Shaping a helical minibinder for a bacterial azoreductase

How does a small helical protein cover an oily patch when charged side chains stand along its edges? That is the problem posed by this site on a bacterial NAD(P)H azoreductase. Aromatic rings, prolines and aliphatic side chains offer nonpolar surface to bury, while the neighboring arginines and glutamate need either water or a polar partner.

Here is the target sequence: MILVSGATGGIGSELCRLLDEAGAPFRALCRKQQQLESFRHKGMDAVLGDFDHPDTLHSAMQGCETMFLITPPTPEQVRQETAAIDAAKRAGIGRIVKISASDSNVRSPVPWAQSHALIDHHLRGAGIGWTILKPTAFMQNFLWFKEPISRGYLPLVAGKGSVSWVDTRDVARVAATVLTQDGHERATYFLTGPDTFDMKTAALRLSEVINCNVRYVDLPTPVFRAFLHVTGSSRWIANGLVVQFADVVAGHHDIDPTFEIERITGTAPHDFTDFIRHHRDTFAKPSS

We begin with this 64-residue minibinder: MSPGERVRLGRERLIAFLEAMVDGNRAAARRGIRNFKRARRETDDPGLRDDAQAAIEILEDKLR

The predicted pose of the binder on its target:
Amino acid sequence: MILVSGATGGIGSELCRLLDEAGAPFRALCRKQQQLESFRHKGMDAVLGDFDHPDTLHSAMQGCETMFLITPPTPEQVRQETAAIDAAKRAGIGRIVKISASDSNVRSPVPWAQSHALIDHHLRGAGIGWTILKPTAFMQNFLWFKEPISRGYLPLVAGKGSVSWVDTRDVARVAATVLTQDGHERATYFLTGPDTFDMKTAALRLSEVINCNVRYVDLPTPVFRAFLHVTGSSRWIANGLVVQFADVVAGHHDIDPTFEIERITGTAPHDFTDFIRHHRDTFAKPSS
Amino acid sequence: MSPGERVRLGRERLIAFLEAMVDGNRAAARRGIRNFKRARRETDDPGLRDDAQAAIEILEDKLR
Repeated sequence: MILVSGATGGIGSELCRLLDEAGAPFRALCRKQQQLESFRHKGMDAVLGDFDHPDTLHSAMQGCETMFLITPPTPEQVRQETAAIDAAKRAGIGRIVKISASDSNVRSPVPWAQSHALIDHHLRGAGIGWTILKPTAFMQNFLWFKEPISRGYLPLVAGKGSVSWVDTRDVARVAATVLTQDGHERATYFLTGPDTFDMKTAALRLSEVINCNVRYVDLPTPVFRAFLHVTGSSRWIANGLVVQFADVVAGHHDIDPTFEIERITGTAPHDFTDFIRHHRDTFAKPSS
Repeated sequence: MSPGERVRLGRERLIAFLEAMVDGNRAAARRGIRNFKRARRETDDPGLRDDAQAAIEILEDKLR
């Protein structure tokens, strides 16, 4: 039995779908009753649990041999994930597969990169089996700007920086493979898409797939932050994304593409054109 | 304000800014200034107030 945290998120929901197709037994960890009922309506095992209440995690972990660990980035993430790791050890879970980040670093100015470094250190020392997945920035981040993109604008604060963008569907495929196959104990995998590219190239790829000339606009950071904040991101998330893109990405070339996704799963990762095609109706100009 | 209205207003502010700065649309610049002034006035968040003020100044400079 595999316990899947983050089961309603982008990676977690795809993972649940893949595990169901493979006939691998899993239990979805949900925070809300309506999410639990949605899984049960599909005939999937589900349980309520809350990373802020460790007693709910212990109950959720009963009968599970492995756990998939992912949480949203919040100021509490280190406390939440370290508590989950400790609860998993106490519950007799034999291995945790954890989503980390390719840029994890205890000295990073990016808050979730620092958090992941601290959590990964705790996991490696917890006396429980582990596999750590370190994806680069997600192609799904482009969906934040679907409306401007449909109008011919790709706004971000990345300067001339380049990123090895990865599709979350491929991260989920690696997770499904690692959760269902032996031989991944004490492994750390850097997961990238097949290309490293800048935002000018991203705009070119968008233009090629949709019926619109899309132009990259390197926004002033206050405008970017205001947009994120007003549309529902916390101040902590908005400030962290500014640091990540304007201070880190804009001045740097990301890691080169790895072949870890293909090596682990037997299938090449989606490229950015594949991602855009998959979401073409979302990026295309809205009807009047 | 509902979440859907918040998303719509955020989108409108960003699109007006883009039209002004990329296409030189002076009516979009004036609309963007109005929209960011409204955001500055209506928010209790000092960070959003400062960001809105910076956006207003950028658009005003574009109009000069």

Every structure we discuss is a computed model of binder and target together, and every binding outcome is predicted from those models rather than measured.

In the starting complex, the binder's first helix lays Leu14, Phe17, Leu18 and Val22 across the nonpolar patch, while its Glu19 and Asp23 form salt bridges with target Arg151 and Arg215. The third helix and the loop before it meet the target between Pro220 and Arg235. Each variant is made from the best design so far and compared with it.

We first try Leu9Phe, in the first helix, and predicted binding is greatly reduced. Leu9 has no consistent contact with the target, yet with phenylalanine there the binder cannot be placed reliably. The larger ring might disturb how the helix sits, but the contacts offer no explanation.

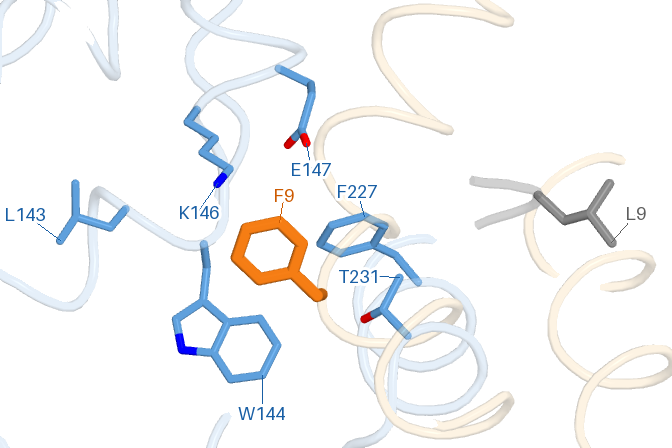
Leu9Phe is overlaid on the earlier pose near target Trp144, Phe227 and Thr231, with the old side chain gray, the new one orange and target residues blue. Dashes in these pictures mark polar contacts in a single prediction; only those that persist from model to model count as bonds in the text.

Val22Tyr, near the end of that helix, scores far below the starting design. Valine rests against target Tyr153 and Val217, whereas the tyrosine variant has no dependable bound arrangement. A plausible reading is that this spot on the target's strands has too little room for an aromatic ring.

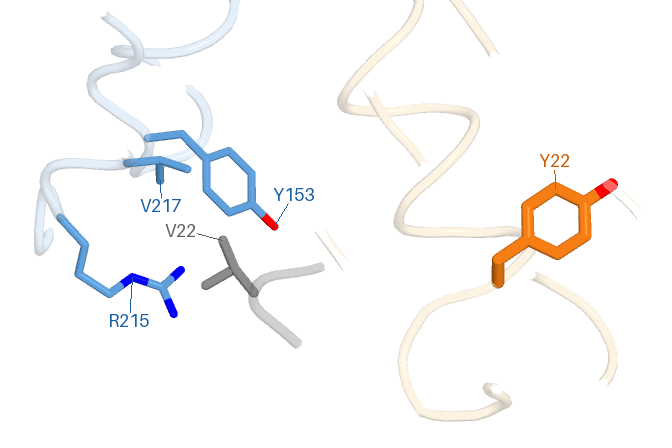
Val22Tyr is laid onto the earlier pose beside target Tyr153, Arg215 and Val217.

Ile15Thr, midway along the helix, is strongly disfavored by the calculation. Isoleucine leans on target Arg151, and after the edit the binder's position becomes uncertain. Arginine has a hydrocarbon stem beneath its charged tip, which the smaller, more polar threonine may cover poorly.

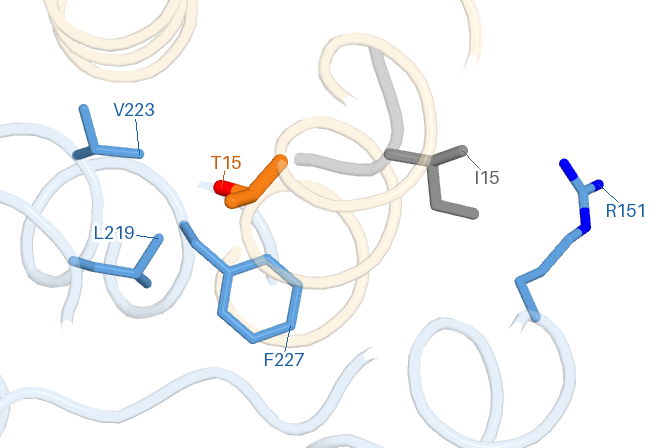
Ile15Thr is superimposed on the earlier pose with target Arg151, Leu219, Val223 and Phe227.

With Val22Leu, predicted binding is weaker. Leucine still touches target Tyr153 and Val217, but other contacts rearrange. Binder Leu14 trades target Phe145 for Pro155, binder Phe17 loses target Pro220, and binder Asp51 gains target Ala226. Together with the tyrosine result, this suggests that bulk beyond valine is hard to accommodate here.

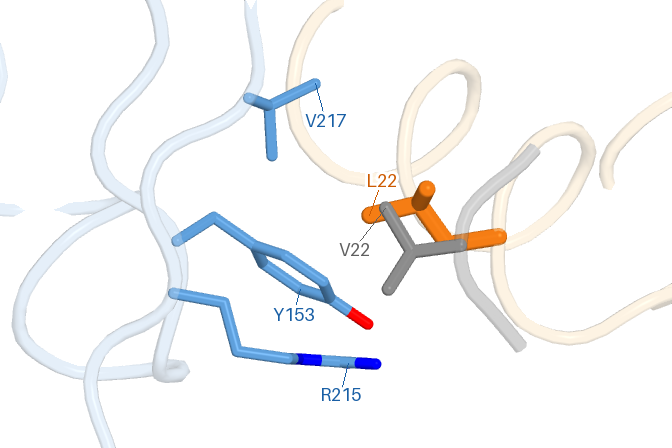
Val22Leu is shown with target Tyr153, Arg215 and Val217.

Arg11Asn, also in the first helix, scores far above the starting design. Both side chains lie against target Glu147, so the contacts do not account for the gain. Notice that the arginine makes no salt bridge there despite its opposite charge. Perhaps a short, neutral amide fills the position while giving up less freedom of motion. We carry Asn11 forward in the best design so far.

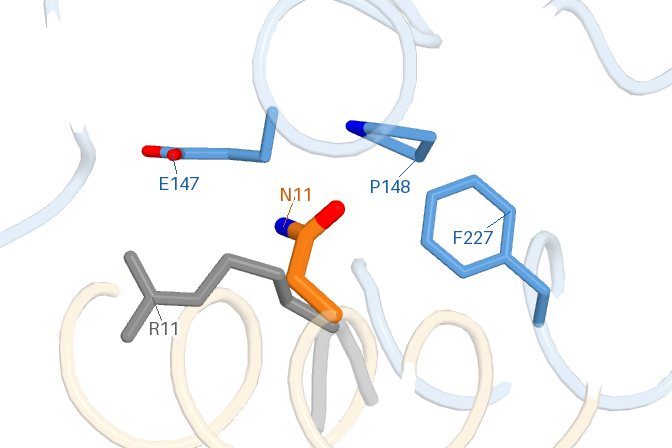
Arg11Asn appears alongside target Glu147, Pro148 and Phe227.

On that background, Leu14Val is computed to be highly unfavorable. Leucine reaches from the first helix to target Phe145, Pro148, Leu219 and Phe227, while the shorter valine keeps only Phe227, and the binder shifts. Its Phe36 now meets target Ala226, but its Phe17 and Val22 lose target Pro220 and Val217, respectively, and its Glu19 gives up the salt bridge to target Arg151. In this design, leucine's reach appears to hold the helix in place.

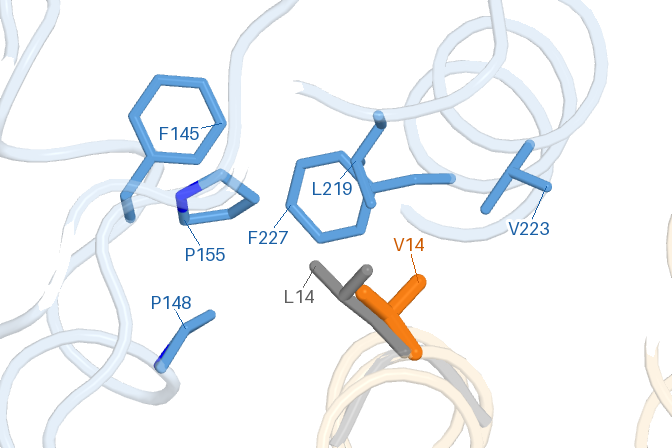
Leu14Val is drawn among target Phe145, Pro148, Leu219 and Phe227.

Next door we try Arg13Met, and predicted binding is improved. Arginine only grazes target Val230, whereas methionine settles against both Ala226 and Val230. Binder Leu14 also picks up target Pro155, although binder Asp45 loses its hydrogen bond to target His229. A flexible, uncharged chain probably suits these small hydrophobic residues better than a charged one. Met13 joins Asn11 in the best design so far.

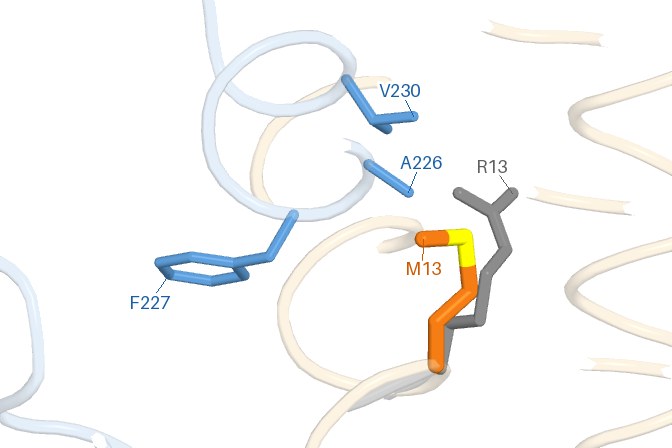
Arg13Met is shown with target Ala226, Phe227 and Val230.

Asp45Asn, in the loop before the third helix, leaves predicted binding essentially unchanged. The amide keeps aspartate's contact with target His229 but lacks its salt bridge to Arg235. That ion pair seems to add little, possibly because binder Asp51 also pairs with the same arginine. We keep Asp45.

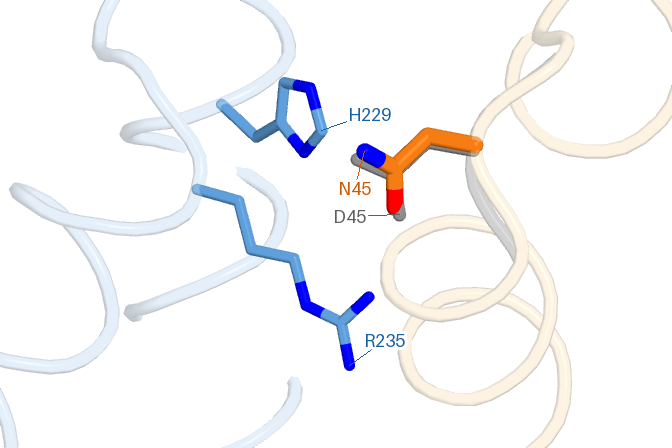
Asp45Asn appears beside target His229 and Arg235.

Back in the first helix, Phe17Tyr scores about level with the best design so far. Either ring lies against target Leu219, Pro220 and Val223. The shared aromatic surface presumably does the work, and the added hydroxyl finds no new partner. Phe17 stays.

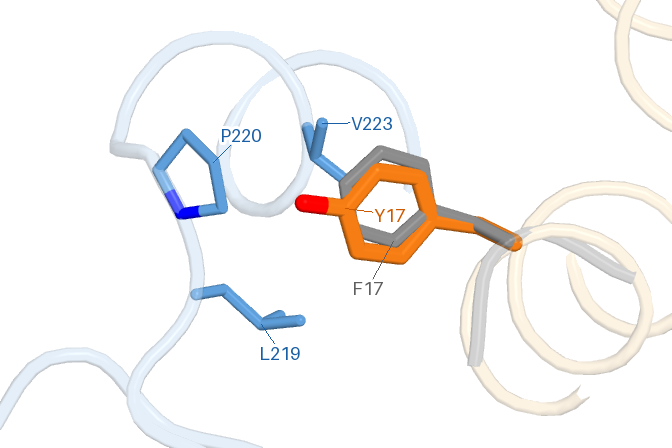
Phe17Tyr is drawn with target Leu219, Pro220 and Val223.

We now make Leu14Val in the design carrying Arg11Asn + Arg13Met, and predicted binding is about the same. Valine gives up target Pro148 and Pro155 but retains Leu219 and Phe227, while binder Leu18 gains contact with target Leu219. The same edit is very costly before Met13 arrives, and that is the only sequence difference between the backgrounds. Methionine's extra packing may therefore steady the helix enough to tolerate a shorter neighbor. We retain Leu14.

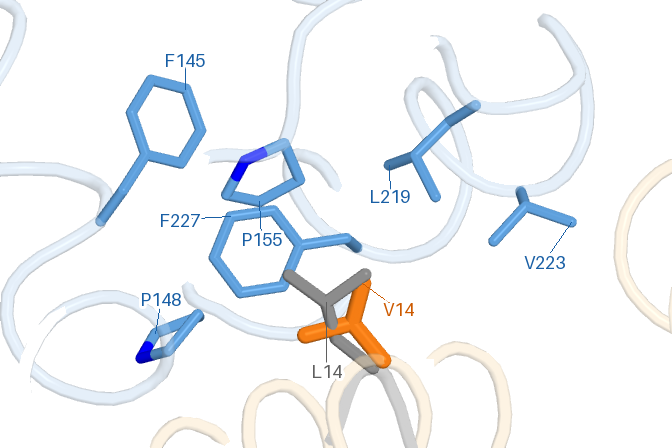
Leu14Val is shown among target Pro148, Pro155, Leu219 and Phe227.

In the third helix, Leu48Val is neither favored nor disfavored by the calculation. Leucine touches target Ala226, His229 and Val230, and valine reaches only His229. The loss may be cheap because binder Met13 also covers the other residues. Leu48 remains.

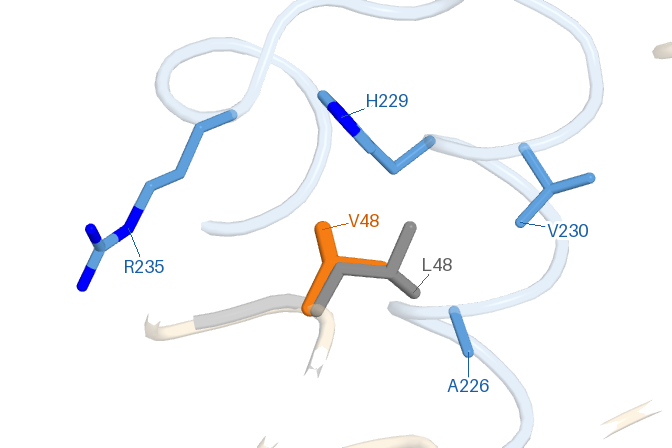
Leu48Val appears with target Ala226, His229, Val230 and Arg235.

One turn along, Asp51Val makes predicted binding much weaker. Aspartate sits against target Pro222 and Arg225 and forms salt bridges with Arg225 and Arg235. Valine preserves the packing and even adds target Ala226, but it cannot pair with a charge. The likely lesson is that extra nonpolar contact does not repay taking the carboxylate away from these arginines. We keep Asp51.

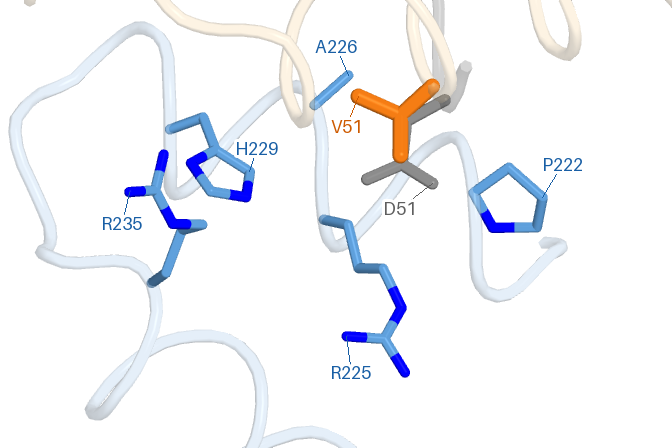
Asp51Val is drawn near target Pro222, Arg225, Ala226 and Arg235.

Farther down the third helix, Ile58Met is computed to be roughly neutral. Both residues touch target Pro220, and elsewhere binder Leu14 loses target Pro155. This edge of the site seems to accept either a branched or an unbranched hydrophobic chain. Ile58 is retained.

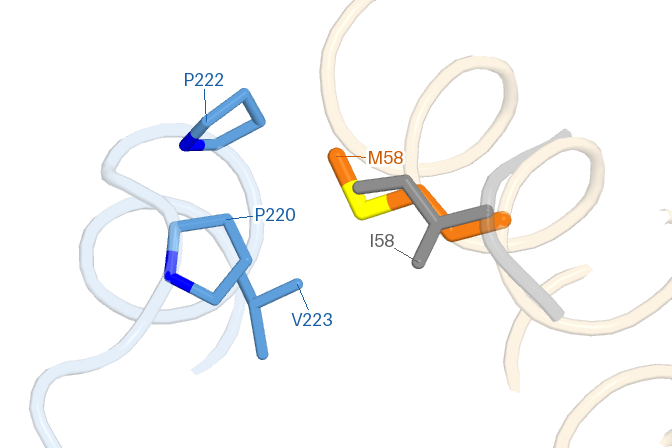
Ile58Met is shown beside target Pro220, Pro222 and Val223.

With Arg6Lys, early in the first helix, predicted binding is effectively unchanged. Arginine rests on target Val230 and hydrogen bonds to the backbone of His229 and Val230, while lysine merely brushes Val230 and Thr231. Those hydrogen bonds may bring little net benefit, since water can satisfy the same groups. Arg6 stays.

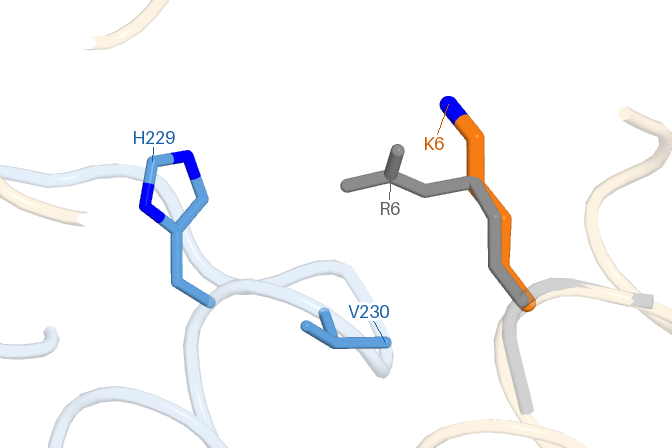
Arg6Lys appears with target His229 and Val230.

The best design overall is thus Arg11Asn + Arg13Met, whose predicted binding is far stronger than at the start and whose interface is modeled with confidence.

Its sequence is: MSPGERVRLGNEMLIAFLEAMVDGNRAAARRGIRNFKRARRETDDPGLRDDAQAAIEILEDKLR

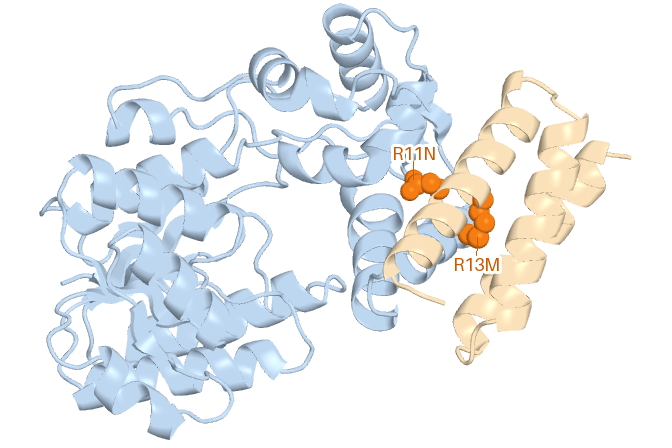
The whole final complex shows the target in pale blue and the binder in pale orange, with the side chains from Arg11Asn + Arg13Met as orange spheres.

So what does this target want from a binder? The predictions favor a hydrophobic face on the first helix, with Leu14 reaching toward target Leu219 and Phe227, Ile15 against target Arg151, an aromatic ring at position 17, and Leu18 and a compact Val22 on the target's strands. They prefer asparagine to arginine at binder position 11, beside target Glu147, and methionine to arginine at position 13, over target Ala226 and Val230. At the charged rim, they favor a carboxylate at binder position 51, facing target Arg225 and Arg235. Binder Glu19 and Asp23 also pair with target arginines, although their importance, like that of Leu18, is untested.

Binder positions 6, 17, 45, 48 and 58 each tolerate the conservative edit tried. The predictions advise against enlarging Val22, placing phenylalanine at position 9 or threonine at 15, exchanging the charge at 51 for a hydrophobic group, and shortening Leu14 without Met13 beside it.